What a nanobody needs to bind a helix-turn-helix regulator from Rothia kristinae

The target is a helix-turn-helix transcriptional regulator from the bacterium Rothia kristinae, possibly just one domain of it. Proteins of this family typically bind DNA.

Target sequence: MRTRAEVAKNVRAALGAARVSQAGAAKALGMSPGTFNRRVNGKTAFDVEELERLATFLDVPYSQLVEVTPR

The binder is a nanobody of 119 residues, numbered here straight along the chain rather than by an antibody scheme.

Starting binder sequence: EVQLQESGGGLVQAGGSLRLSCAASGRTESIYIMGWFRQAPGKEREFVAEIRWATGRTYYADSVKGRFTISRDNAKNTVYLQMNSLKPEDTAVYYCAARLVLNPSERYWGQGTQVTVSS

Predicted structure:
Amino acid sequence: MRTRAEVAKNVRAALGAARVSQAGAAKALGMSPGTFNRRVNGKTAFDVEELERLATFLDVPYSQLVEVTPR
Amino acid sequence: EVQLQESGGGLVQAGGSLRLSCAASGRTESIYIMGWFRQAPGKEREFVAEIRWATGRTYYADSVKGRFTISRDNAKNTVYLQMNSLKPEDTAVYYCAARLVLNPSERYWGQGTQVTVSS
Repeated sequence: MRTRAEVAKNVRAALGAARVSQAGAAKALGMSPGTFNRRVNGKTAFDVEELERLATFLDVPYSQLVEVTPR
Repeated sequence: EVQLQESGGGLVQAGGSLRLSCAASGRTESIYIMGWFRQAPGKEREFVAEIRWATGRTYYADSVKGRFTISRDNAKNTVYLQMNSLKPEDTAVYYCAARLVLNPSERYWGQGTQVTVSS
């Protein structure tokens, strides 16, 4: 899924920019490490509420996480 | 589920400085904003300053811009308020506040620390 893969990539980039670990983000959102890992590697999709919480937590616009760029 | 402990309040002459601290404990992983409010006698609690936990982006009330600086130490789950050029109208109880991403409609409050600025 291109959209799921692009969202995962955007989330990883936002985490890196904020210097927030995947473990730290999982805890912040009340998610298990395994569930969060599957999300950020694009194996399962983030839902809307998870993305809203990430955007709020990371202090970035929601649109930054969901934006899909044509190749 | 989050406890906030303020310190650093006291009595200071106008023009002086104070540094407030607020340490967070408990379930701190979900904190995305920490900040300060104040309440003078007979007045409502008003916003002073806040800091976005992830980015360090800061916001100030107009009445304190240029005089107060909020900062953070993420490793200690602590925020600081450096208050310079203090005025008698800054006299208030200063409250630390936190917002958690899992409970975004709520603020968690400390018990407050008194700041008194004499002329």

The site combines helix residues A18, K27, A28, L29, R53, T56, F57 and L58 with loop residues V20, G30, D59 and V60. It offers a greasy patch around F57 and L58, an acidic spot at D59, and basic K27 and R53. The structures are computed, and the binding effects, however plausible, are predictions rather than measurements.

In the starting binder, the first loop (CDR1) places E29 on target K27, S30 in a hydrogen bond to the backbone of A28, and Y32 against T56 and F57. In CDR2, R52, T55 and R57 gather around D59, while A54 touches L58. In CDR3, V101 sits on R53, T56 and F57, and L102 on L29 and R53. This was the first incumbent.

Design 1 carried one CDR1 substitution, Y to L at position 32. Scored against the incumbent, its predicted binding was judged far worse. Y32 had rested on target T56 and F57; with L32 the model gave no placement worth trusting. Leucine is smaller and has no aromatic ring, which probably costs contact with F57. The incumbent stayed.

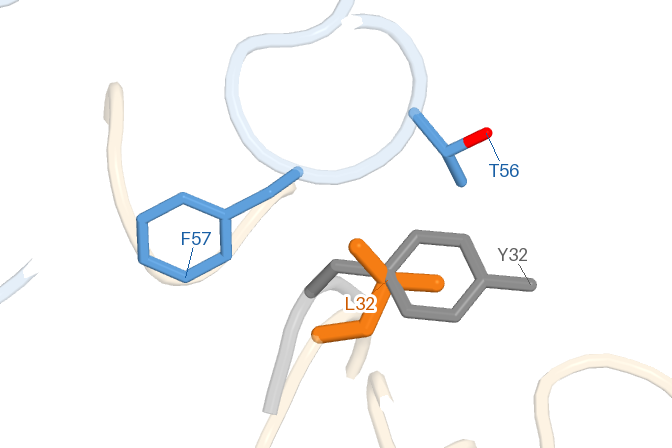
Y to L at position 32, with the old side chain in gray, the new one in orange and target residues T56 and F57 in blue. Each close-up shows one of several predicted models, with close polar atoms joined by dashes; a bond that most other predictions lack is treated as absent in the text.

Design 2 combined Y to N at position 32, A to P at position 54 and V to I at position 101. Predicted target binding diminished sharply. Y32 and V101 had shared T56 and F57, and A54 had touched L58, but no reliable new contacts could be read. Polar, smaller N32 looks a poor match for F57, though the three changes can't be separated. The incumbent stayed.

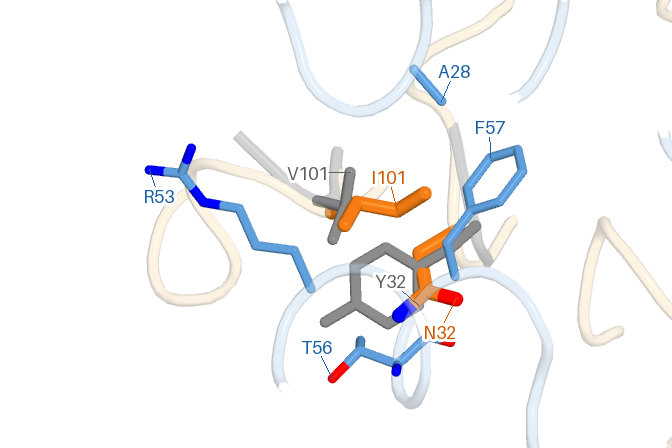
Y to N at position 32 and V to I at position 101, laid onto the earlier design's pose near target residues R53, T56 and F57.

Design 3 combined E to Q at position 29, A to Y at position 54 and N to S at position 103. It was predicted to bind the target far less tightly than the incumbent. E29 had lain on K27 and A54 on L58, while N103 had no steady contact. The variant's pose was uncertain. Q29 gives up a negative charge facing basic K27, and Y54 is much bulkier than alanine; either might have hurt. The incumbent stayed.

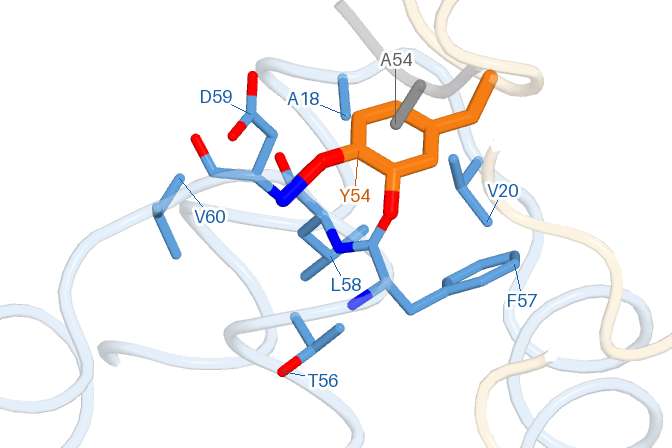
A to Y at position 54, shown with target residues V20, F57, L58 and D59.

Design 4 carried a single CDR2 substitution, A to V at position 54. The predicted change in binding was an increase. A54 had reached only L58; V54 also met V20 and F57. The likely reason is that a modestly larger nonpolar side chain covers more of this greasy patch. This design became the incumbent, so V54 was carried forward.

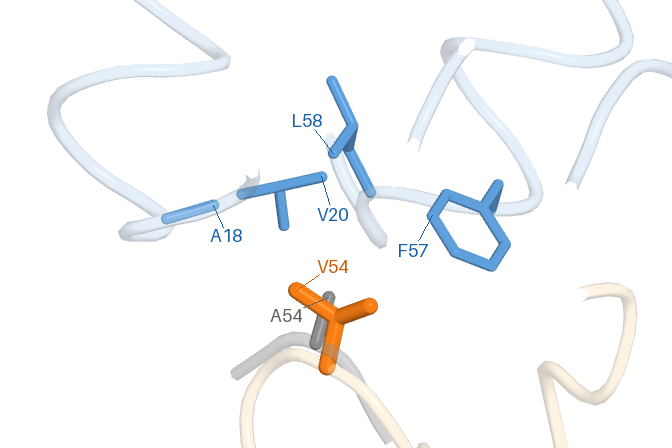
A to V at position 54, shown with target residues A18, V20, F57 and L58.

Design 5 combined Y to F at position 32, T to E at position 55 and R to E at position 57. Scored against the new incumbent, its predicted binding was judged far worse. T55 had hydrogen-bonded to D59 and R57 had formed a salt bridge with it. The new contacts could not be trusted, but two added acids near an acidic target residue would be expected to repel it. The effect of F32 is hidden in the mix. The incumbent stayed.

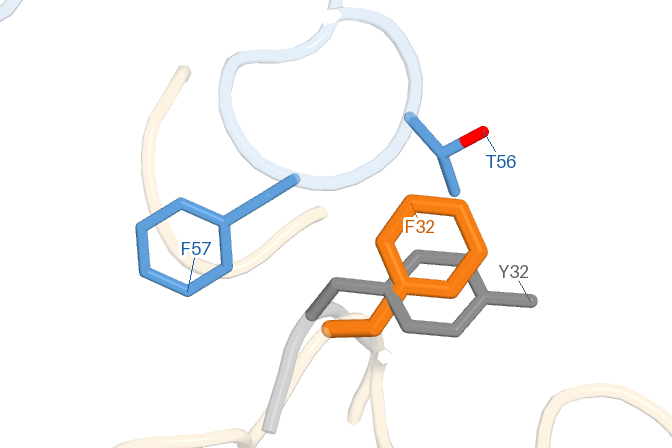
Y to F at position 32, laid onto the earlier design's pose beside target residues T56 and F57.

Design 6 carried one CDR1 substitution, E to F at position 29. Predicted target binding diminished sharply. In this incumbent E29 both lay against K27 and formed a salt bridge with it. Phenylalanine has no charge to offer the lysine, the probable reason for the loss, although the variant's own pose was unreliable. The incumbent stayed.

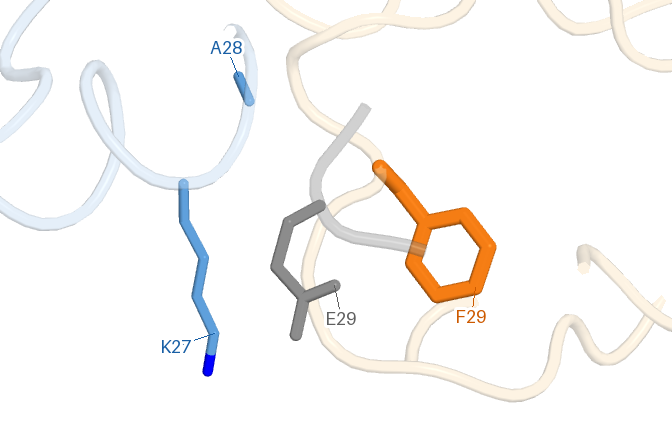
E to F at position 29, laid onto the earlier design's pose beside target residues K27 and A28.

Design 7 combined Y to G at position 32, R to P at position 57 and V to E at position 101. It was predicted to bind the target far less tightly than the incumbent. The changes removed the tyrosine on T56 and F57, the arginine paired with D59, and the valine on R53, T56 and F57. No dependable pose replaced them. Losing so much side chain and charge pairing at once plausibly explains the drop, without saying which change mattered most. The incumbent stayed.

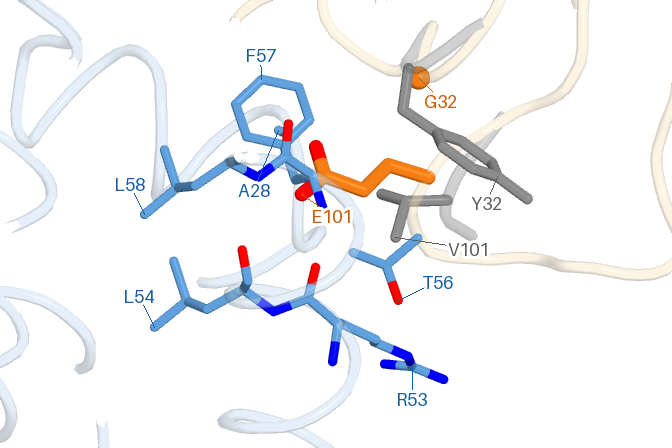
Y to G at position 32 and V to E at position 101, laid onto the earlier design's pose near target residues R53, T56 and F57.

Design 8 carried one substitution, V to Y at position 54. The predicted change in binding was a large decrease. V54 had touched V20, F57 and L58, and the model could not settle Y54 with any confidence. Since valine did well here, tyrosine is probably too bulky for the space. The incumbent stayed.

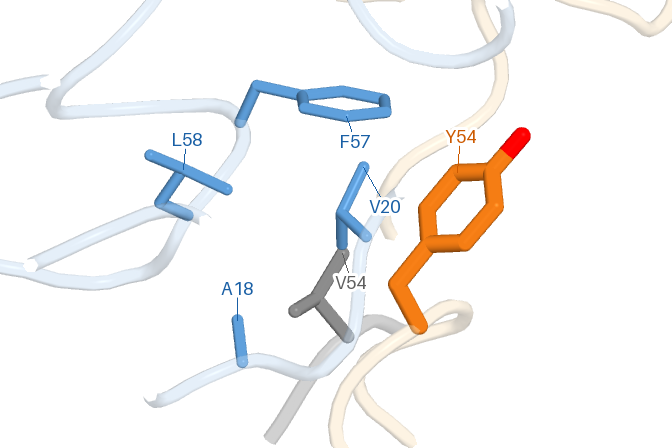
V to Y at position 54, shown with target residues A18, V20, F57 and L58.

Design 9 combined T to H at position 55, R to Y at position 57 and L to I at position 102. Scored against the incumbent, its predicted binding was judged worse. H55 stayed on D59 and gained A18 and a hydrogen bond to the backbone of L58, and I102 kept L29 and R53. But Y57 had no steady contact where R57 had made a salt bridge, and R52 lost D59 while V54 lost L58. The missing positive charge near D59 is a likely contributor. The incumbent stayed.

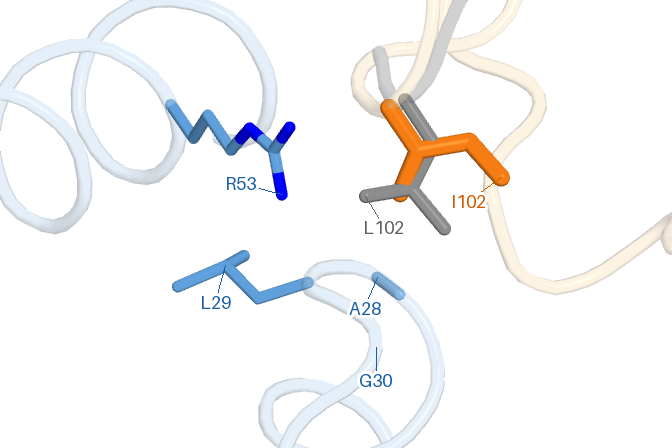
L to I at position 102, shown with target residues A28, L29, G30 and R53.

Design 10 combined S to V at position 30, Y to N at position 32 and V to F at position 101. Predicted target binding diminished sharply. S30 had hydrogen-bonded to the backbone of A28, while Y32 and V101 covered T56 and F57. The replacements had no trustworthy pose. V30 cannot make a side-chain hydrogen bond, one possible cause among three. The incumbent stayed.

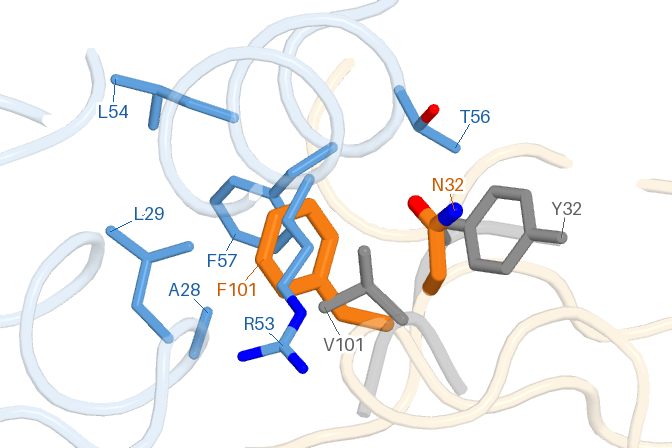
Y to N at position 32 and V to F at position 101, shown with target residues R53, T56 and F57.

Design 11 combined I to L at position 31, Y to F at position 32 and R to P at position 57. It was predicted to bind the target far less tightly than the incumbent. F32 still covered T56 and F57, and L31 kept the same marginal touch on F57 as I31. P57, however, only grazed D59, and V54 lost V20 and L58. Proline cannot replace arginine's charge, which may account for part of the loss. The incumbent stayed.

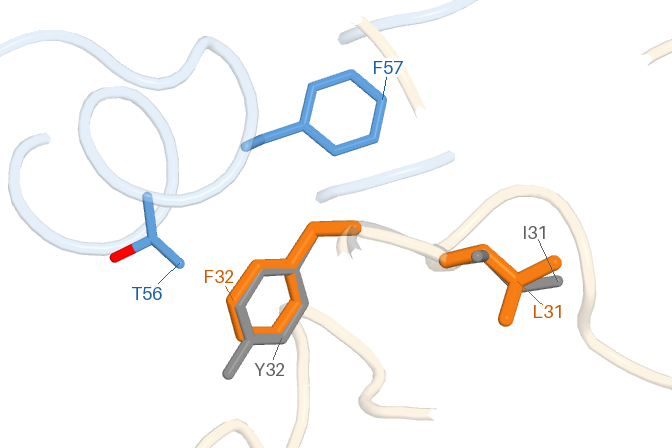
I to L at position 31 and Y to F at position 32, shown with target residues T56 and F57.

Design 12 combined S to A at position 30, Y to I at position 32 and R to Q at position 52. The predicted change in binding was a decrease. I32 still met T56 and F57, and Q52 still met D59, but A30 lost the hydrogen bond and only brushed A28. V54 also lost L58, and V101 lost T56. Alanine's lack of a polar group may have contributed. The incumbent stayed.

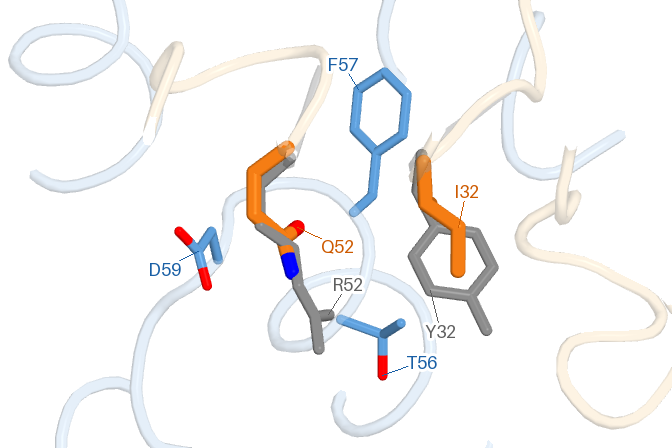
Y to I at position 32 and R to Q at position 52, shown with target residues T56, F57 and D59.

Design 13 carried one substitution, S to M at position 30. Scored against the incumbent, its predicted binding was judged far worse. M30 still lay against A28 but lost the hydrogen bond to its backbone. Methionine is larger and nonpolar, so the lost polar contact, the extra bulk or both could be responsible. The incumbent stayed.

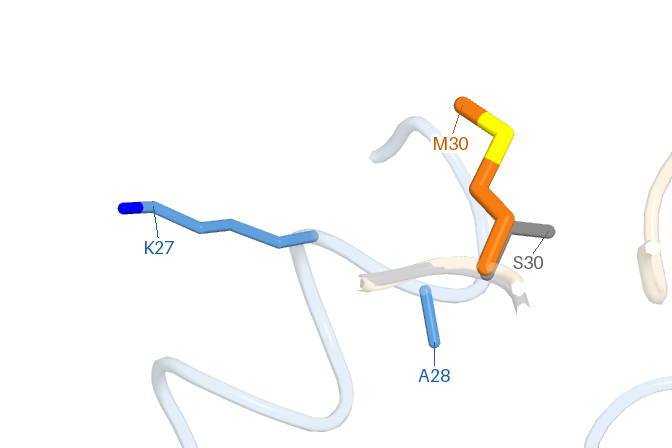
S to M at position 30, shown with target residues K27 and A28.

Design 14 combined S to T at position 30, I to K at position 31 and R to F at position 57. Predicted target binding diminished sharply. S30 had bonded to A28, I31 had barely met F57, and R57 had paired with D59. No reliable pose emerged. F57 on the binder lacks the charge to pair with D59, a plausible but unisolated cause. The incumbent stayed.

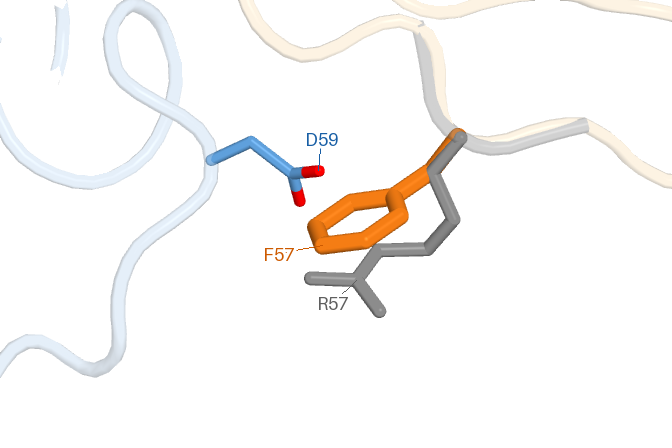
R to F at position 57, laid onto the earlier design's pose beside target residue D59.

Design 15 combined I to A at position 33, R to K at position 52 and T to R at position 55. It was predicted to bind the target more tightly than the incumbent. K52 kept its contact with D59 and added a salt bridge; R55 stayed on D59 and hydrogen-bonded to its backbone. Position 33 had no steady contact before or after. More positive charge around D59 is the likely benefit, though the three changes were not tested apart. All three were carried forward in the new incumbent.

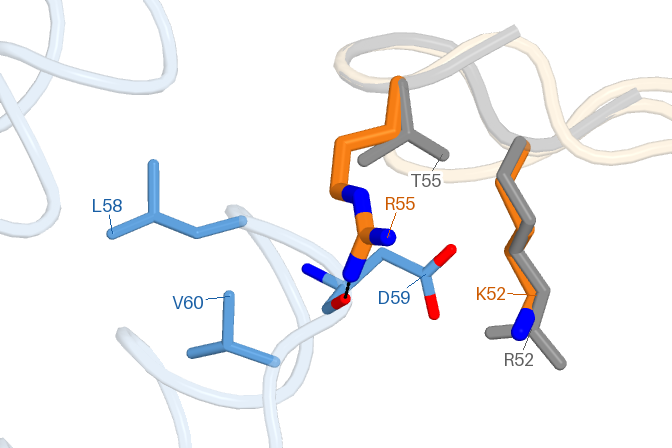
R to K at position 52 and T to R at position 55, shown with target residues L58, D59 and V60.

Design 16 combined R to N at position 55, R to F at position 57 and L to Q at position 102. The predicted change in binding was a large decrease. R55 and R57 had both engaged D59, and L102 had covered L29 and R53. The new pose was not dependable. Two positive charges near D59 were lost together, a probable factor, while Q102 also put a polar group where leucine had been. The incumbent stayed.

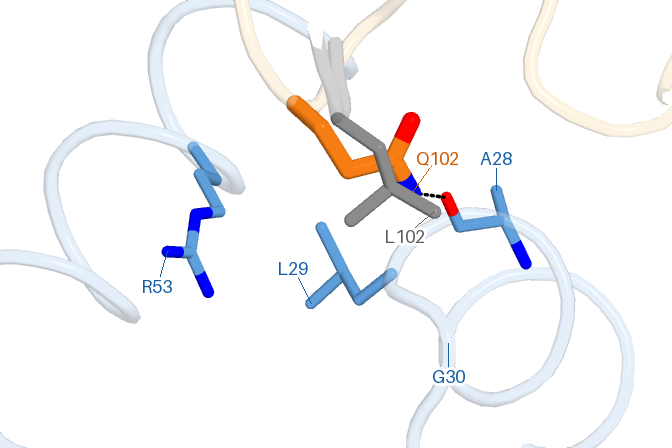
L to Q at position 102, shown with target residues A28, L29, G30 and R53.

The overall best was therefore design 15, which carries A33, K52, V54 and R55 and is predicted to bind far better than the starting binder.

Final binder sequence: EVQLQESGGGLVQAGGSLRLSCAASGRTESIYAMGWFRQAPGKEREFVAEIKWVRGRTYYADSVKGRFTISRDNAKNTVYLQMNSLKPEDTAVYYCAARLVLNPSERYWGQGTQVTVSS

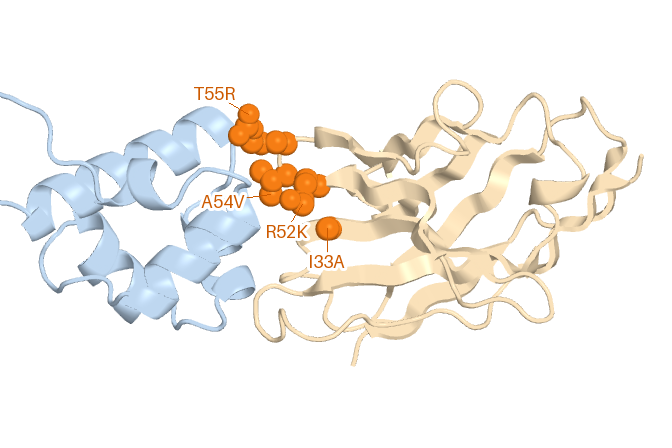
The whole final complex, with the target in pale blue, the binder in pale orange and the side chains that differ from the start as orange spheres.

For this target, the predictions favor positive charge in CDR2 around D59: K52, R55 and R57 all engage it in the final model. Every design that replaced R57 was predicted to be worse, though always alongside other changes. Position 54 favors a compact nonpolar residue: valine beat alanine, and tyrosine failed even on its own. Y32 should probably stay, since leucine alone was far worse and every other replacement sat in a losing combination. E29 suits K27, and phenylalanine there looks harmful. Position 30 favors small, polar serine over methionine, although the final model shows S30 only in contact with A28, without the hydrogen bond. V101 and L102 supply nonpolar contact near R53, but their replacements were never tested alone, so keeping them is the cautious choice. Above all, avoid acids facing D59 and oversized side chains at position 54.